Minibinder recognition of a cytotoxic translational repressor

The target was the cytotoxic translational repressor of a toxin-antitoxin stability system from Opitutae.

Target sequence: MYKVRISEQVEFFLRTLPPGPKHAVREAVARLASQKGQIKALENELSGFWRLRVGRYRVIFTYARPMTIDCLFAEERKLVYEVFGELMKEKLQGQQEKE

Starting binder sequence: SEERLRKIEAEQDRLLSVKGATSAELIGQFTAAVLSILADAAAKEIIEKGLSKDEQEELMDKAYDEFLIAIPSFIQKLKANGVPIFPGENQ

Here is the predicted structure of the unmutated complex.
Amino acid sequence: MYKVRISEQVEFFLRTLPPGPKHAVREAVARLASQKGQIKALENELSGFWRLRVGRYRVIFTYARPMTIDCLFAEERKLVYEVFGELMKEKLQGQQEKE
Amino acid sequence: SEERLRKIEAEQDRLLSVKGATSAELIGQFTAAVLSILADAAAKEIIEKGLSKDEQEELMDKAYDEFLIAIPSFIQKLKANGVPIFPGENQ
Repeated sequence: MYKVRISEQVEFFLRTLPPGPKHAVREAVARLASQKGQIKALENELSGFWRLRVGRYRVIFTYARPMTIDCLFAEERKLVYEVFGELMKEKLQGQQEKE
Repeated sequence: SEERLRKIEAEQDRLLSVKGATSAELIGQFTAAVLSILADAAAKEIIEKGLSKDEQEELMDKAYDEFLIAIPSFIQKLKANGVPIFPGENQ
């Protein structure tokens, strides 16, 4: 019943995925129209945002008037941790070499 | 500490001033900047406090949470500043 929109970032993210995962994420996003899926309301500083989980992928969305779900940001949690871990190692080595 | 939050806010303000970029490009640049800022802060804390492996994992979880806070907030600011977030205009 909800109109579901996806941001330019979410569209770009989907284009990077292999066909199988891309289809799975698109289908899960489409089901948000009926408020179905692994949905969680976020809290504290993220109050008013929601998360849809699709395997290792997460889509952050919010409700908008009238009867609209706005999918704002998509990411792969494991990849974020991997990138963060590599950056952290780089910073640690840089700080030690400075001394 | 609050220094990383100020750096994130400063980068956010800088990117809101950029002209001619798509929202996807701006979000991508902000994402890279946030991860770099958080990684720098985490590295400094690890060295200053001599954090154990378990404490480092907790620090990474906290950094991930801060990342999740920063990105949706930035996207809402892009919308507020008139940057198109969605393809075409809703009728």

All structures and outcomes here were predicted rather than measured, and real binding may differ.

1. Tyr64Gly, in the binder's third helix, brought a large predicted loss of binding. The tyrosine had hydrogen-bonded to target Glu75 and lain against Arg77, Val80 and Tyr81, whereas glycine kept no steady contact. Binder Ile27 and Ala43 also lost touch with target Phe73 and Lys91, respectively. Removing the ring probably left a gap in the interface, and glycine may have loosened the helix as well. The starting design remained the parent sequence.

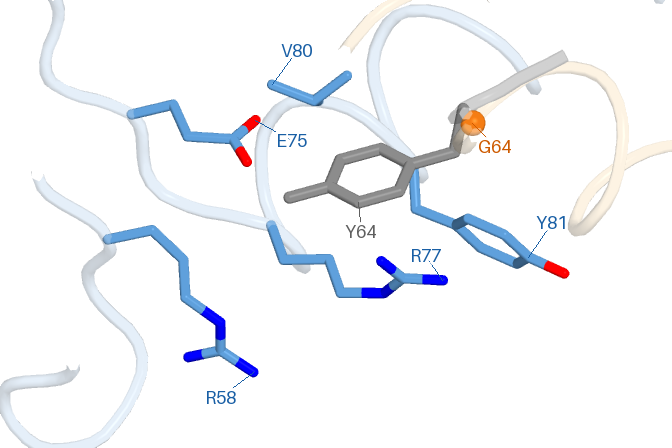
Tyr64Gly, with the old side chain in gray, the new in orange, and target Arg58, Glu75, Arg77, Val80 and Tyr81 in blue. In every panel, a dashed line is a polar contact in that particular model; the discussion ignores those that don't recur across predictions.

2. Lys44Gln, in the second helix, left predicted binding essentially unchanged. Lysine and glutamine alike only grazed target Gln95, so the positive charge appeared to contribute little there. The mutation was not kept.

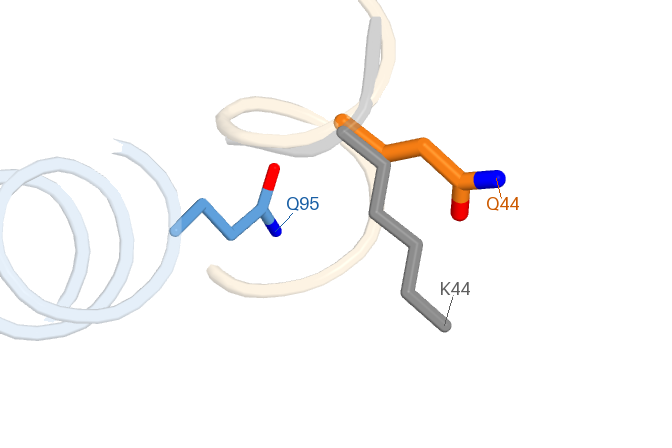
Lys44Gln beside target Gln95.

3. Asn90Glu, in the binder's terminal loop, made no appreciable difference to predicted binding. Asparagine had brushed target Lys3 and Arg5, but glutamate formed no lasting contact despite its complementary charge. Elsewhere, binder Lys79 came near the like-charged target Arg5, and binder Ile85 lost contact with target Ser7. The chain end may have been too mobile to hold a salt bridge, and Asn90 was retained.

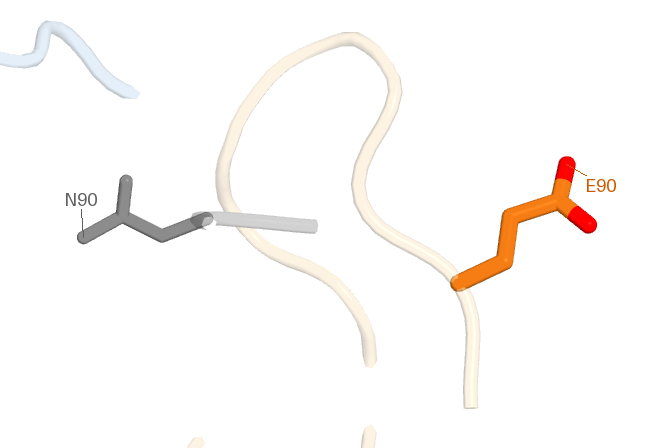
Asn90Glu, with the old binder laid onto the new pose and no target residue near enough to be drawn.

4. Ile47Lys, in the second helix, was predicted to boost binding. Isoleucine had rested against target Leu92 and Gln95; lysine gave up Leu92, kept Gln95 and reached Glu99 to form a salt bridge. A long, charged side chain plausibly suited this polar end of the target. More distant shifts may also have mattered: binder Leu68 and Ile69 met target Leu42 and binder Gln76 met target Leu72, while binder Ala24 and Ile69 parted from target Glu8 and Glu45, respectively. This mutant became the parent sequence.

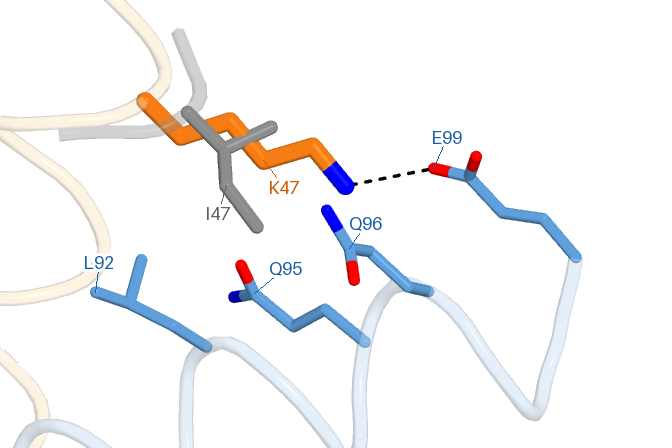
Ile47Lys with target Leu92, Gln95, Gln96 and Glu99.

5. The Pro87Ile mutant was predicted to bind about as well as its parent. In the terminal loop, proline had touched target Glu8. Isoleucine also reached target Ile6, Ser7 and Glu11 and made a backbone-to-backbone hydrogen bond with Ile6. Binder Ser23, Ala24 and Ile69 gained contacts too, although those with target Leu42 disappeared. The broader footprint brought no evident advantage, and Pro87 stayed.

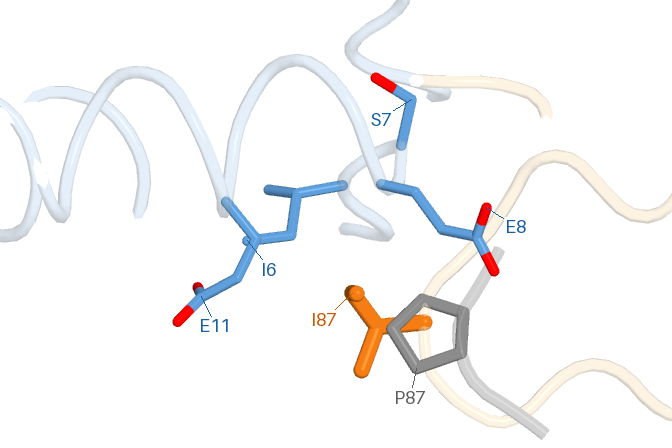
Pro87Ile alongside target Ile6, Ser7, Glu8 and Glu11.

6. Pro72Met, in the third helix, made the design more likely to bind, by the model. Proline had contacted target Phe49 and Ile60, and methionine extended this to Leu46 and Leu72. Its flexible, nonpolar side chain probably filled the hydrophobic patch more fully, and replacing proline may also have relieved strain in the helix. Meanwhile, binder Ala24 gained target Glu8 and Gln9, and binder Ile69 regained target Glu45. The contacts with target Leu42 were lost, as was that between binder Gln76 and target Leu72. Met72 joined Lys47 in the parent sequence.

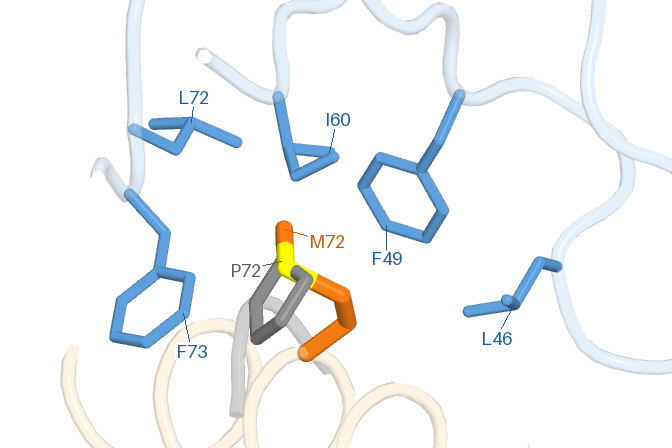
Pro72Met among target Leu46, Phe49, Ile60, Leu72 and Phe73.

7. Leu35Ile, in the second helix, was neutral in the prediction. Leucine had met target Val83, and isoleucine touched Phe84 as well. Either isomer seemed adequate for this nonpolar surface, and the parent kept Leu35.

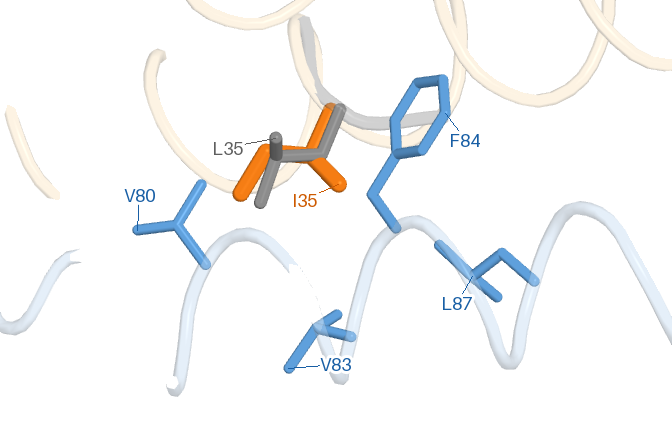
Leu35Ile with target Val80, Val83, Phe84 and Leu87.

8. Asp40Glu, also in the second helix, gave neither a predicted gain nor a loss. Both acidic residues lay against target Lys91, and the longer one established no salt bridge with it. Binder Lys47 lost its contact with target Gln95. The mutation was not carried forward.

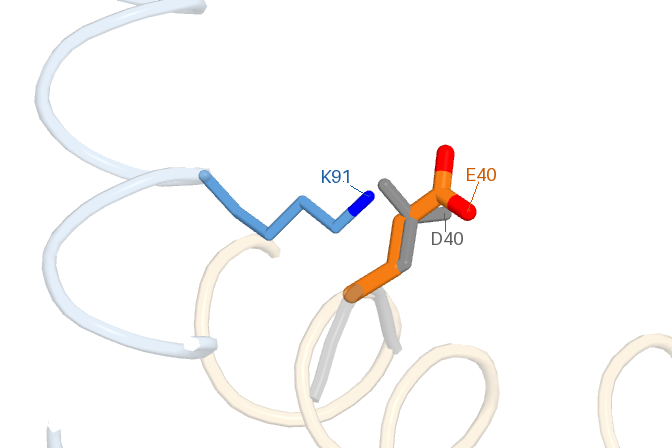
Asp40Glu next to target Lys91.

9. With Ile46Ala, predicted binding held roughly level. Isoleucine had projected from the second helix onto target Met88 and Leu92, whereas alanine scarcely reached Met88. Binder Gln56 came into contact with that methionine, which may have offset the lost bulk. Ile46 remained in the parent sequence.

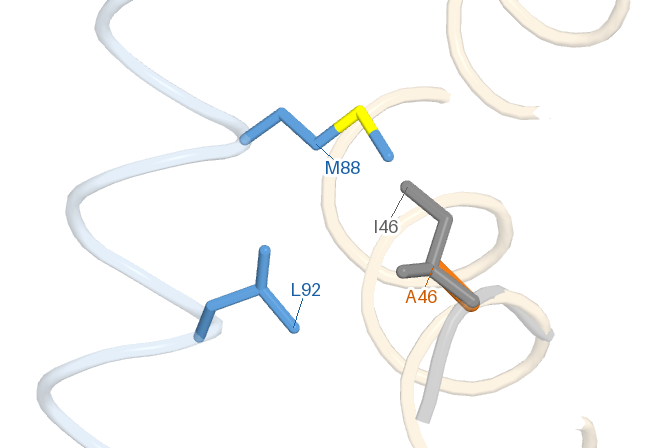
Ile46Ala opposite target Met88 and Leu92.

10. Phe67Tyr, in the third helix, left the design about as likely to bind, by the model. Phenylalanine had lain against target Phe73 and Val80. Tyrosine kept Val80 and hydrogen-bonded to target Glu75 but lost Phe73, apparently an even exchange of aromatic contact for a polar one. Binder Lys47 gained interactions with target Gln95 and Glu99, while binder Phe86 lost target Leu72. Phe67 was retained.

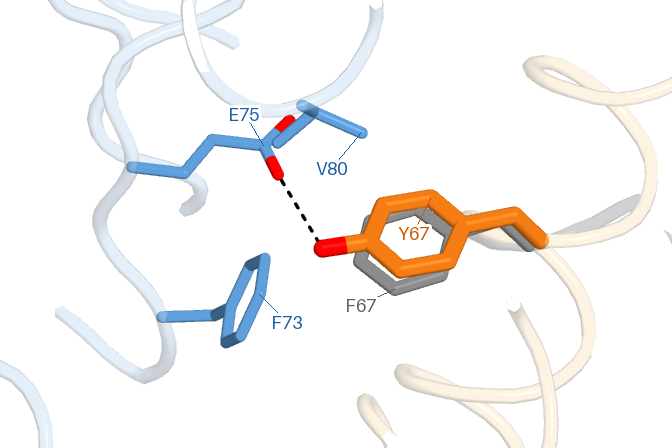
Phe67Tyr with target Phe73, Glu75 and Val80.

11. The Ala39Tyr mutant was predicted to bind worse. This second-helix alanine had nestled among target Phe84, Leu87, Met88 and Lys91. Tyrosine touched the same residues and added a hydrogen bond to the Leu87 backbone, but binder Asp40 and Ala43 lost their contacts with target Lys91 and Leu92, respectively. The bulky ring probably wedged apart helices that a methyl group had allowed to sit close together. The mutation was discarded.

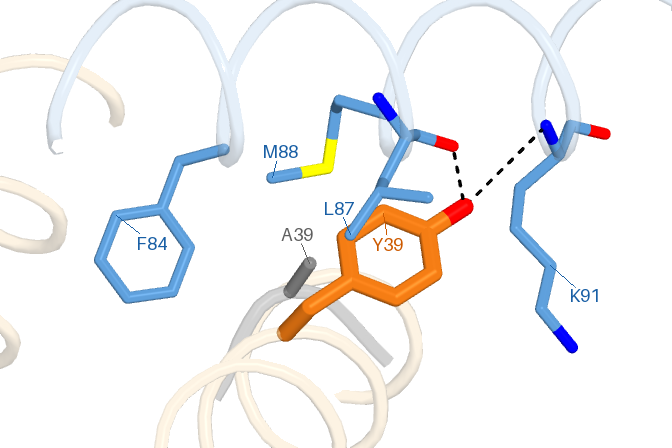
Ala39Tyr among target Phe84, Leu87, Met88 and Lys91.

12. Ile85Lys, in the terminal loop, was predicted to diminish binding. The contacts did not explain why: the backbone hydrogen bond to target Glu8 survived, binder Ser23 gained a backbone hydrogen bond to that same residue, and binder Met72 reached target Phe73. The branched, nonpolar isoleucine may have helped hold the loop in shape, and it stayed in the parent sequence.

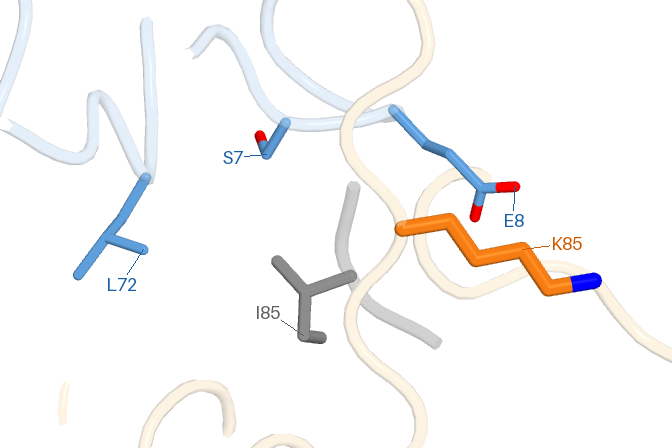
Ile85Lys near target Ser7, Glu8 and Leu72.

13. Leu68Glu, in the third helix, had little net effect on predicted binding. Leucine had rested on target Leu46 and Phe73. Glutamate instead formed a salt bridge with target Arg51 and touched Ile60 and the like-charged Glu75. Binder Met72 exchanged target Leu72 for Phe73, and binder Tyr64 no longer pressed against target Glu75. Repulsion and lost hydrophobic contact may have cancelled the benefit of the salt bridge. Leu68 was kept.

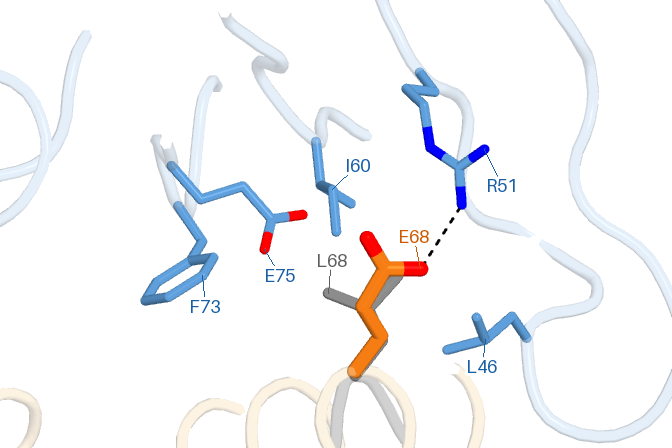
Leu68Glu with target Leu46, Arg51, Ile60, Phe73 and Glu75.

14. Pro87Lys was predicted to bind much like the parent. Where the loop proline had leaned on target Glu8, lysine only skimmed it and formed no salt bridge. An opposite charge nearby was apparently not enough to secure a pairing, and the mutation was dropped.

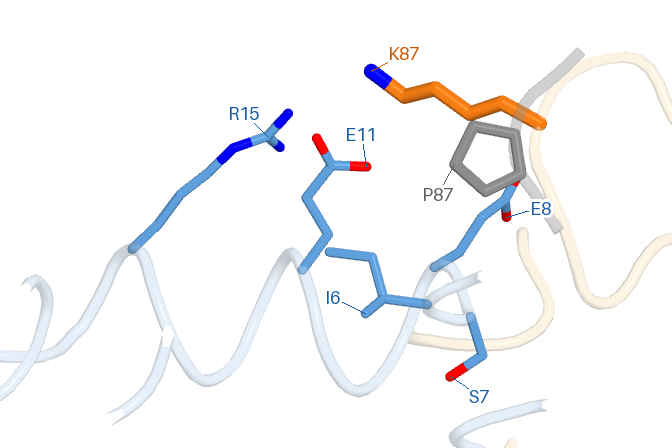
Pro87Lys with target Ile6, Ser7, Glu8, Glu11 and Arg15.

15. Pro87Phe produced no clear change in predicted binding. The ring preserved proline's contact with target Glu8 and added Glu11. Together with the isoleucine and lysine mutants, this suggested a tolerant loop position whose side chain contributed little. The parent sequence was unchanged.

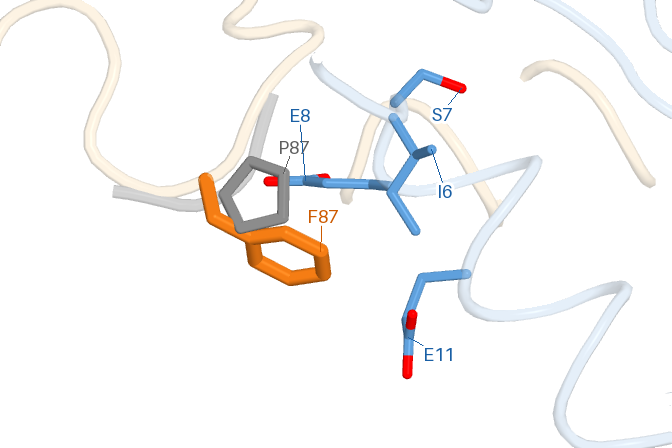
Pro87Phe beside target Ile6, Ser7, Glu8 and Glu11.

16. Met60Ile, in the binder's third helix, left modelled binding about the same. Both side chains lay against target Tyr81, Phe84 and Met88, so this cluster appeared to accept either a flexible or a branched hydrophobic partner. Met60 was retained.

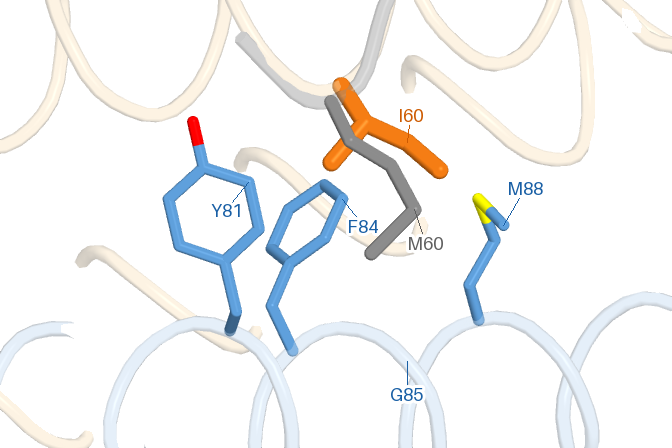
Met60Ile with target Tyr81, Phe84, Gly85 and Met88.

The best design overall carried Ile47Lys and Pro72Met. It was predicted to bind far better than the starting design, and its interface was modelled with confidence.

Final binder sequence: SEERLRKIEAEQDRLLSVKGATSAELIGQFTAAVLSILADAAAKEIKEKGLSKDEQEELMDKAYDEFLIAIMSFIQKLKANGVPIFPGENQ

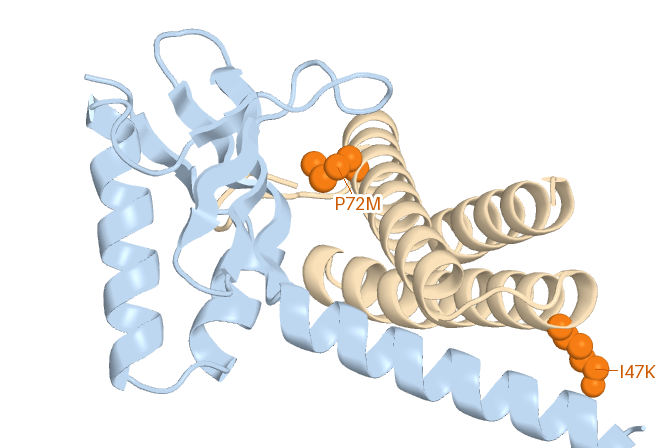
The whole final complex, with the target in pale blue, the binder in pale orange, and the side chains changed by Ile47Lys and Pro72Met as orange spheres.

Against this target, the predictions favored a largely hydrophobic binding face with polar edges. Along the target helix from Arg77 to Leu92, they favored tyrosine at binder position 64, offering both a ring and a hydrogen bond, and a small residue at position 39, accompanied by nonpolar residues at 35 and 60. The target patch of Leu46, Phe49, Ile60 and Leu72 was better served by methionine than by proline at binder position 72. Near target Gln95 and Glu99, lysine was preferred to isoleucine at binder position 47, although its salt bridge did not persist in the final model. In the binder's loop, which held target Glu8 through the backbone, isoleucine was preferred at position 85.

The changes to avoid, by the model, were glycine at binder position 64, a bulky ring at 39 and lysine at 85. Binder positions 40, 44, 46, 67, 68, 87 and 90 tolerated the substitutions tried, and an added hydrogen bond or salt bridge did not ensure a predicted gain when existing packing was given up for it.